# Side-chain replacements in a nanobody directed at an archaeal DUF190 protein

The starting design is a 113-residue nanobody (VHH) that sits against a largely helical face of its target, the DUF190 domain-containing protein from Candidatus Bathyarchaeota archaeon. All structures and binding outcomes here are computed predictions, and experiments might give different results.

Target sequence: MPYKIDIYIGSDNKTRKISRDYLEKLKNWASKVFPAGYTLLKGKGFYNGGSEDSIIVTVLSPENFPLKDEIEFLKRALGQEAILLSKSYIELQVI

Starting design: QVQLQESGGGLVQAGGSLRLSCAASGNTEELKSMGWYRQAPGKEREFVAAISREDETVYADSVKGRFTISRDNAKNTVYLQMNSLKPEDTAVYYCASLSGDYWGQGTQVTVSS

Residues are numbered sequentially along each chain, without an antibody numbering scheme. All three binding loops of the nanobody (CDR1, CDR2 and CDR3) reach the target. Binder Ser33, Ala50, Ser52, Glu56, Val58 and Leu98 gather around target Phe73, while framework residue Phe47 rests against target Arg76. Nearby, binder Ser33 hydrogen bonds to target Glu70, and binder Ser99 to target Lys68 and Asp69. Each design below is compared with the parent sequence, meaning the best one found up to that point.

## 1. Glu54Gly and Ser97Arg

Together, Glu54Gly in CDR2 and Ser97Arg in CDR3 are predicted to strengthen binding. Binder Glu54 lies against target Lys32 but also near the like charge of target Glu70, and glycine removes that charge along with most of the contact. Binder Ser97 only grazes target Asp69, whereas arginine forms a salt bridge with it.

A better charge match to this acidic patch probably outweighs the lost salt bridge between binder Glu56 and target Lys32, although the share of each replacement is unknown. Both are carried forward.

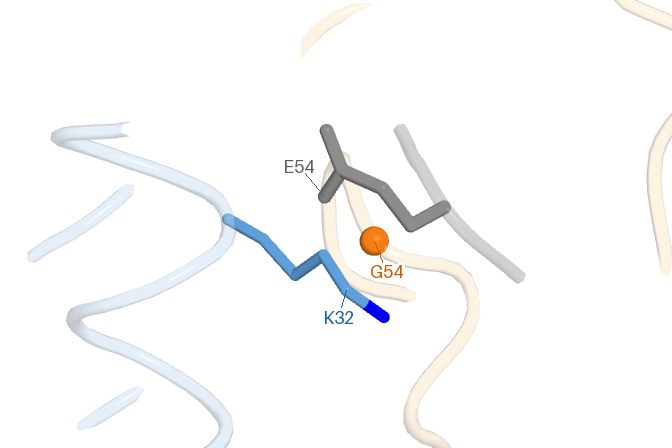
Glu54Gly is shown beside target Lys32, with the old side chain in gray, the new one in orange and the target in blue. Throughout, dashed lines are the polar contacts of just the one model drawn; the text follows the consensus of the predictions, so the two can differ.

## 2. Leu31Val and Glu56Leu

The design with Leu31Val in CDR1 and Glu56Leu in CDR2 is a better predicted binder. Position 31 makes no lasting target contact with either side chain. In the parent sequence, Glu56 touches target Asn28 and Phe73 and hydrogen bonds to the backbone of target Trp29. Leucine trades that bond for packing against Trp29 and keeps the other neighbours. A nonpolar side chain plausibly suits these aromatic surroundings better than a carboxylate does. Both replacements join the parent sequence.

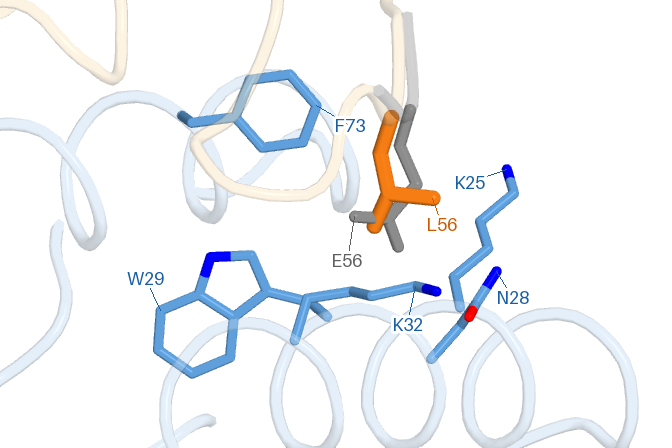
Glu56Leu is shown among target Lys25, Asn28, Trp29, Lys32 and Phe73.

## 3. Ser33Tyr and Leu98Arg

Combining Ser33Tyr in CDR1 with Leu98Arg in CDR3 is predicted to weaken binding greatly. In the parent sequence, Ser33 fits against target Asp69 and hydrogen bonds to Glu70, while binder Leu98 covers target Glu72 and Phe73. The variant cannot be placed reliably, so its contacts are unknown. Crowding at position 33 and a charge beside the phenyl ring are both possible causes. Neither replacement is kept.

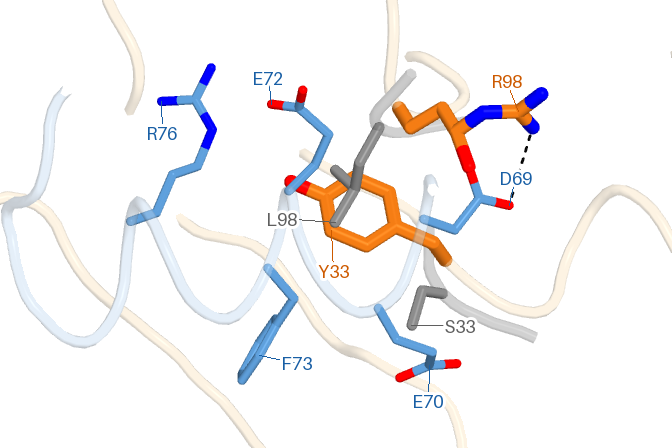
Leu98Arg and Ser33Tyr appear with target Asp69, Glu70, Glu72, Phe73 and Arg76.

## 4. Ser33Tyr and Arg97Gln

With Ser33Tyr and Arg97Gln, the design comes out far behind in the prediction. Tyrosine spreads over target Asp69, Glu70 and Phe73 but lacks serine's hydrogen bond to Glu70. Glutamine reduces the salt bridge with target Asp69 to a hydrogen bond. Binder Ser52 also loses touch with target Phe73, and binder Leu56 with target Asn28, which suggests that the large ring disturbs the seating of CDR2. The parent sequence stands.

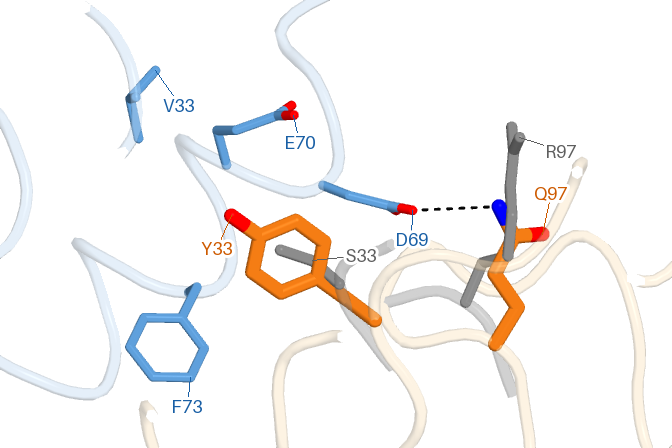
Ser33Tyr and Arg97Gln are drawn with target Val33, Asp69, Glu70 and Phe73.

## 5. Ser52Asp and Ser99Pro

Ser52Asp in CDR2 and Ser99Pro in CDR3 give a much poorer predicted binder. In the parent sequence, Ser52 adjoins target Phe73, and Ser99 hydrogen bonds to target Asp69 through both backbone and side chain. No dependable arrangement emerges for the variant. Chemically, aspartate would put a charge against an aromatic ring, and proline has neither a hydroxyl nor a backbone NH, so either could be responsible. Both are dropped.

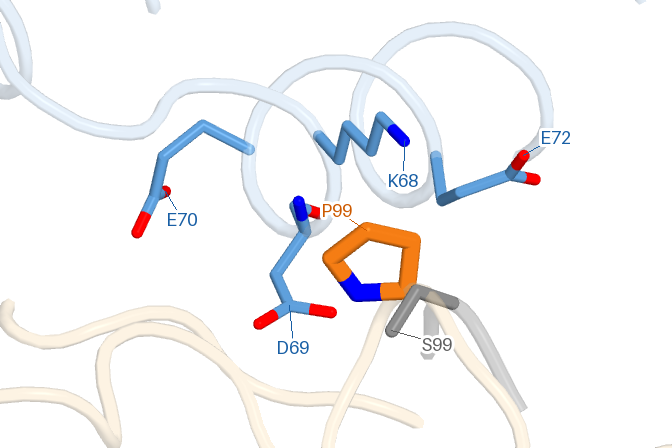
Ser99Pro is laid onto the parent's pose, near target Lys68, Asp69, Glu70 and Glu72.

## 6. Arg53Gln and Thr57Lys

The CDR2 replacements Arg53Gln and Thr57Lys leave predicted binding about the same. Binder Arg53 forms a salt bridge with target Glu70, and glutamine stays against that residue with a hydrogen bond instead. Binder Ser33 adds a backbone hydrogen bond to Glu70, so neutral polar contacts may compensate for the lost charge pair. Position 57 only brushes target Phe73 as either threonine or lysine. The parent sequence is retained.

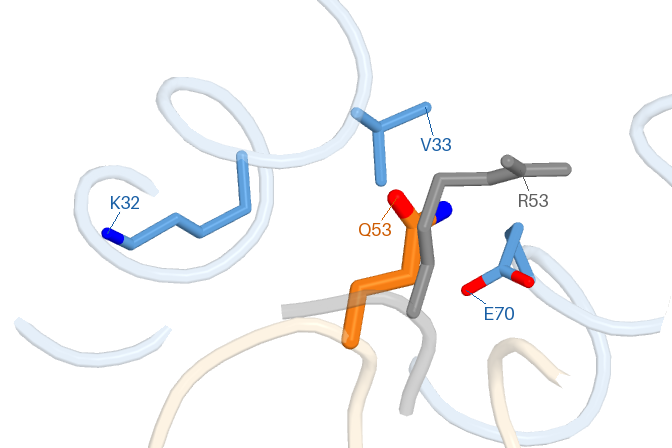
Arg53Gln is shown with target Lys32, Val33 and Glu70.

## 7. Gly54Gln and Arg97Ser

The design carrying Gly54Gln and the reversion Arg97Ser comes out roughly level in the prediction. Glutamine reaches target Lys32 and hydrogen bonds to target Glu70, without the negative charge of the original glutamate. Serine gives up the salt bridge to target Asp69, but binder Arg53 now forms one there. These gains and losses appear to cancel, and the parent sequence is unchanged.

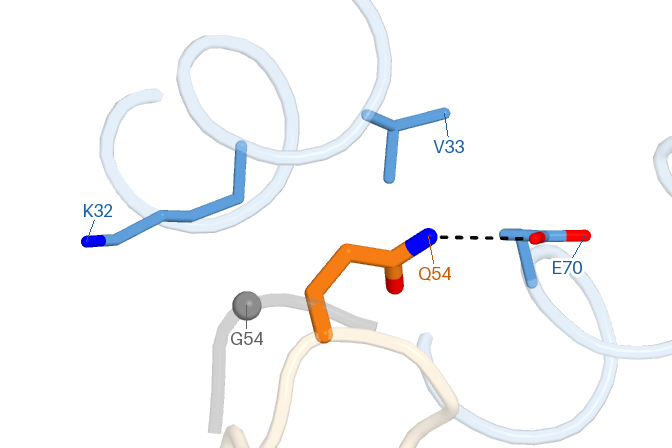
Gly54Gln appears beside target Lys32, Val33 and Glu70.

## 8. Ser33Tyr and Ser52Leu

Pairing Ser33Tyr with Ser52Leu is predicted to weaken binding sharply. Here tyrosine hydrogen bonds to target Glu70 and the backbone of Asp69, and leucine touches target Phe73 as serine does. Binder Leu98 loses contact with target Glu72, but the contacts do not explain so large a decline. Neither replacement is adopted.

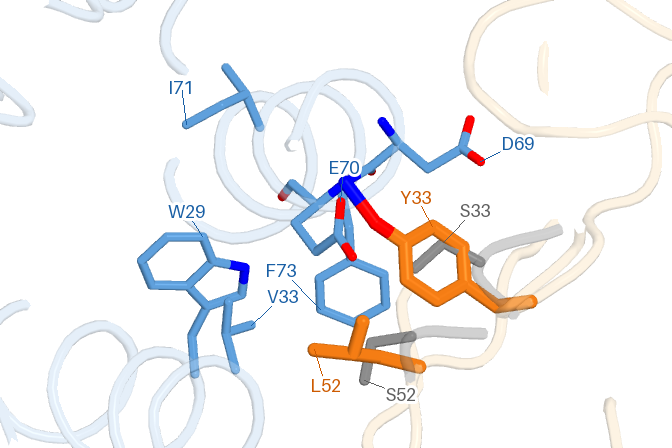
Ser33Tyr and Ser52Leu are shown with target Trp29, Val33, Asp69, Glu70 and Phe73.

## 9. Ser52Arg and Ser99Phe

Ser52Arg with Ser99Phe puts the design far behind in the prediction. The parent's serines sit against target Phe73 and Asp69, respectively, and the variant has no well-defined position on the target. Both new side chains may be too large for these sites, and phenylalanine also lacks the hydroxyl that bonds to Asp69. Both serines stay.

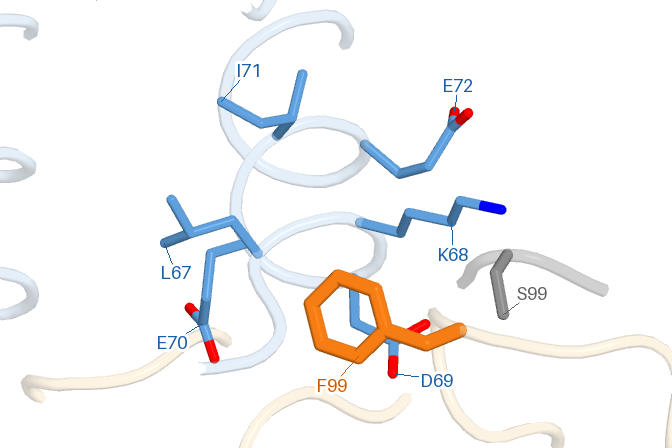
Ser99Phe is superimposed on the parent's pose, alongside target residues Leu67 to Glu72.

## 10. Arg53Ser and Leu98Tyr

The combination of Arg53Ser and Leu98Tyr is a far poorer predicted binder. Its placement is too uncertain to assign contacts. Serine cannot reproduce arginine's salt bridge to target Glu70, and a rigid tyrosine ring may fit less well than leucine over target Glu72 and Phe73. The two effects cannot be separated, and the pair is discarded.

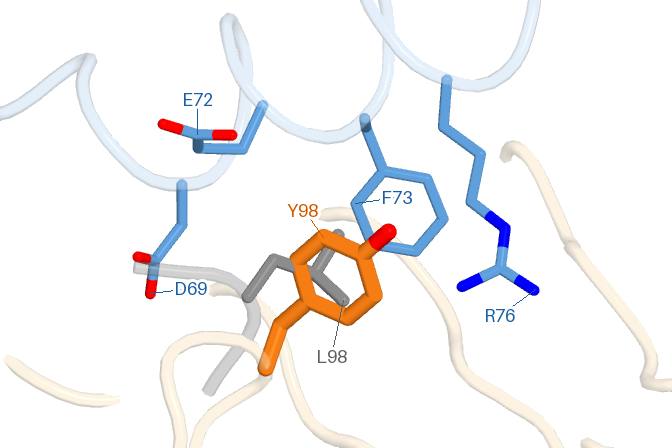
Leu98Tyr is drawn with target Asp69, Glu72, Phe73 and Arg76.

## 11. Ser33Arg and Leu98Val

Ser33Arg and Leu98Val are together predicted to weaken binding by a wide margin. Again the modelled complex is unreliable. Arginine would complement the charges of target Asp69 and Glu70, but it may not fit where serine sits. Valine is shorter than leucine and may fall short of target Glu72 and Phe73. The parent sequence remains as it is.

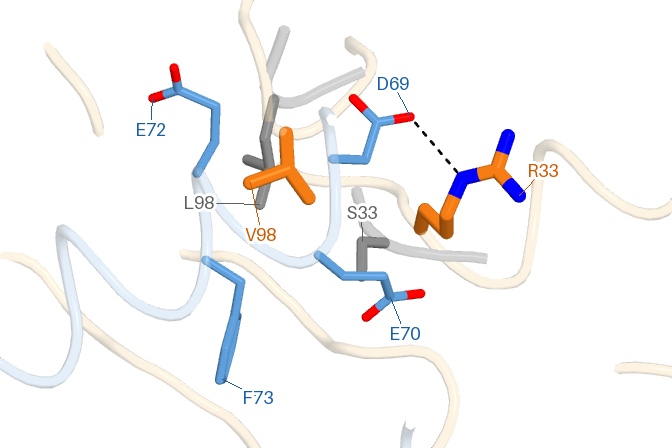
Leu98Val and Ser33Arg appear with target Asp69, Glu70, Glu72 and Phe73.

## 12. Lys32Arg and Ser33Ala

With the adjacent CDR1 replacements Lys32Arg and Ser33Ala, the design comes out ahead in the prediction. Binder Lys32 scarcely reaches target Glu70, whereas arginine lies against Pro66 in a target loop and forms a salt bridge with target Asp69. Alanine loses serine's hydrogen bond but nestles against both Asp69 and Glu70.

Binder Leu98 and Ser99 also settle against Asp69, while binder Arg97 loses its salt bridge. One reading is that a small residue at 33 permits close approach while its neighbour supplies the charge. Both replacements are carried forward.

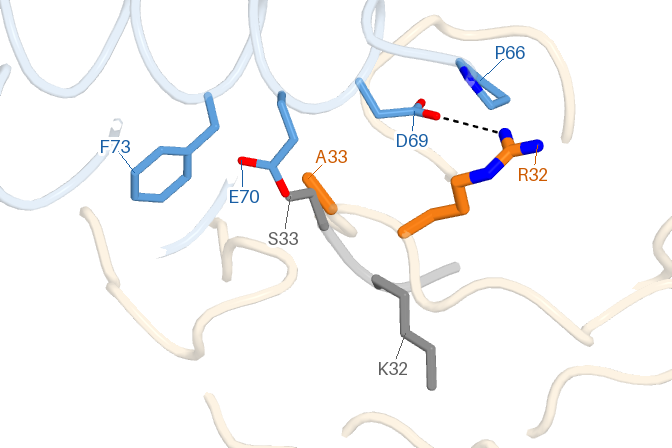
Ser33Ala and Lys32Arg are shown with target Pro66, Asp69, Glu70 and Phe73.

## 13. Ile51Tyr and Leu56His

Introducing Ile51Tyr and Leu56His into CDR2 yields a much poorer predicted binder. In the parent sequence, Ile51 has only marginal contact with target Phe73, whereas Leu56 fits among target Asn28, Trp29, Lys32 and Phe73. The variant's contacts cannot be established. The more polar histidine may suit that site poorly, or tyrosine may distort the base of the loop. Neither is kept.

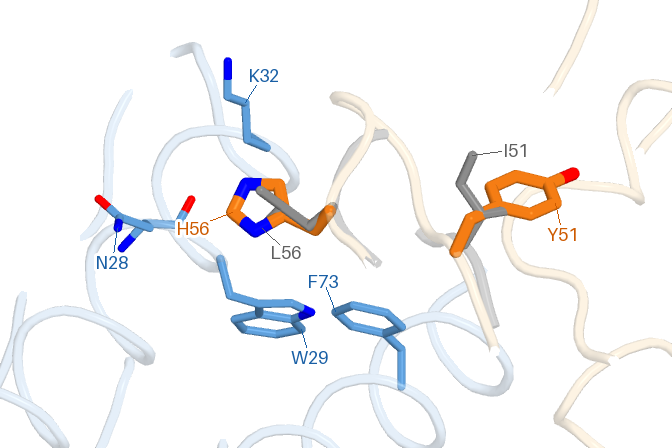
Leu56His and Ile51Tyr are drawn with target Asn28, Trp29, Lys32 and Phe73.

## 14. Ala50Ile and Thr57Asn

Ala50Ile and Thr57Asn, both in CDR2, are predicted to weaken binding severely. Binder Ala50 directly abuts target Phe73, which binder Thr57 merely skims. No trustworthy structure is available for the variant, but a branched isoleucine could intrude on the space that the ring occupies. An effect of asparagine cannot be excluded, and both replacements are set aside.

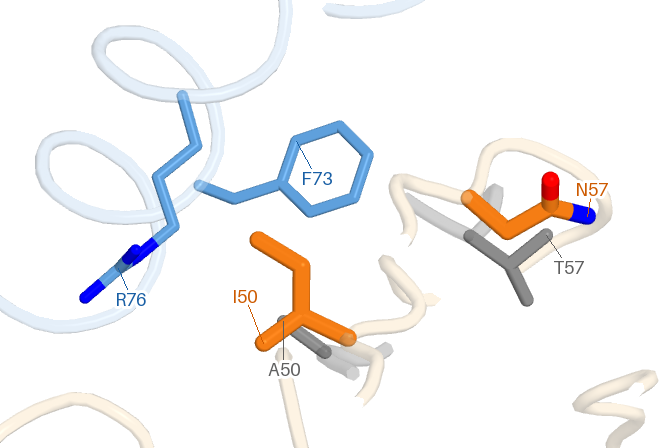
Ala50Ile and Thr57Asn appear beside target Phe73 and Arg76.

## 15. Arg53Tyr and Thr57Tyr

The design with Arg53Tyr and Thr57Tyr comes out behind in the prediction. Binder Tyr53 keeps the backbone hydrogen bond to target Glu70 but loses arginine's packing against target Val33 and Glu70. Position 57 remains peripheral. Binder Arg32 shifts from target Pro66 to Phe65 and exchanges its salt bridge to Asp69 for backbone hydrogen bonding. Weaker charge pairing with the acidic patch may explain the decline, and the parent sequence is retained.

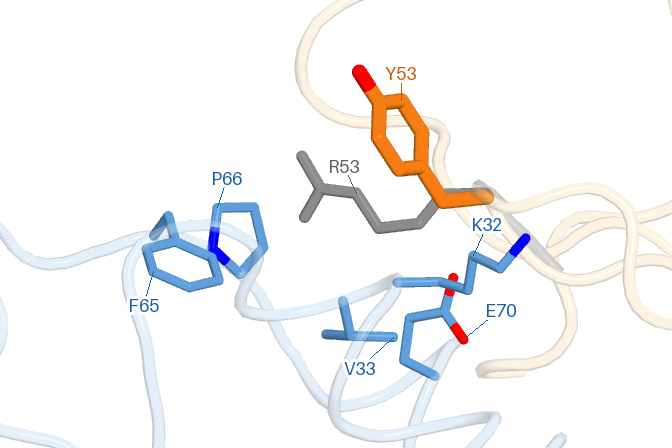
Arg53Tyr is shown with target Lys32, Val33, Phe65, Pro66 and Glu70.

## 16. Ser52Trp and Val58Trp

Ser52Trp and Val58Trp in CDR2 produce a far poorer predicted binder. Both tryptophans keep contact with target Phe73 and reach further, Trp52 to target Lys32, Val33 and Glu70, and Trp58 to target Lys25 and Ala77. Meanwhile, binder Arg32 moves its salt bridge from target Asp69 to Glu70, and binder Ala33 loses contact with Glu70. The added bulk may displace CDR1, although the contacts alone do not account for the size of the loss. Neither replacement is kept.

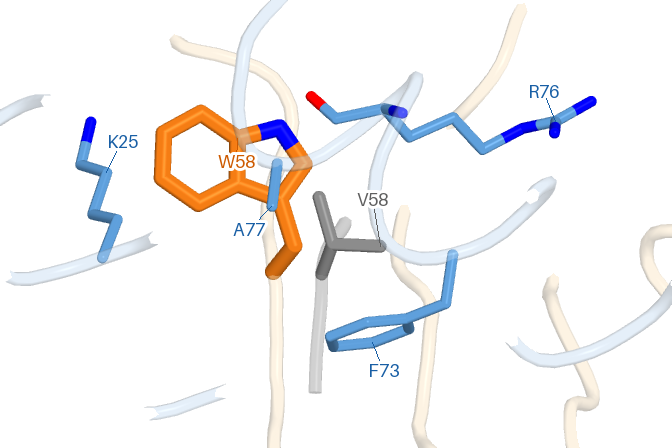
Val58Trp is drawn with target Lys25, Phe73, Arg76 and Ala77.

## Final design and target preferences

Design 12 is the best overall and a much better predicted binder than the starting design. It carries Leu31Val, Lys32Arg, Ser33Ala, Glu54Gly, Glu56Leu and Ser97Arg.

Final sequence: QVQLQESGGGLVQAGGSLRLSCAASGNTEEVRAMGWYRQAPGKEREFVAAISRGDLTVYADSVKGRFTISRDNAKNTVYLQMNSLKPEDTAVYYCARLSGDYWGQGTQVTVSS

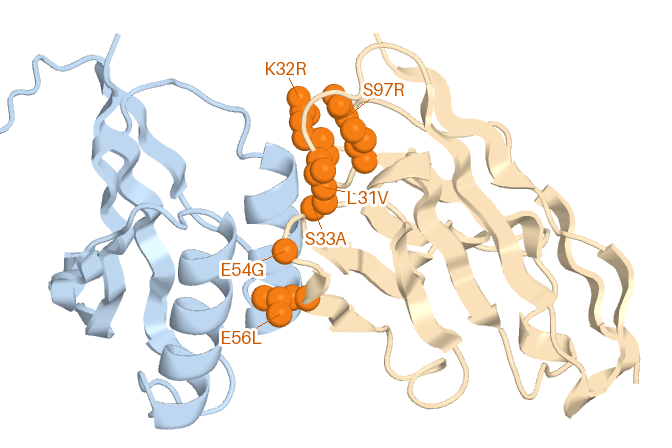
The whole final complex is shown with the target in pale blue, the binder in pale orange and the side chains that differ from the start as orange spheres.

Because the replacements come in pairs, preferences at single positions are inferences. Around target Phe73, the predictions favor compact, uncharged binder residues: small Ala50 and Ser52 beside aliphatic Leu56, Val58 and Leu98, with Leu56 also reaching target Trp29.

At target Asp69 and Glu70, they favor arginine at binder position 32, alanine or serine at 33, and a hydrogen-bonding serine at 99. Arginine or glutamine suits position 53, and a neutral residue suits 54. Arginine at 97 appears dispensable when another arginine pairs with Asp69.

The predictions argue against acidic side chains at binder positions 54 and 56, and against disturbing Leu98 or Ser99. They also disfavor added bulk at 33, 50 and 52: every design that enlarges one of these residues falls far behind in the prediction, even when it makes new contacts.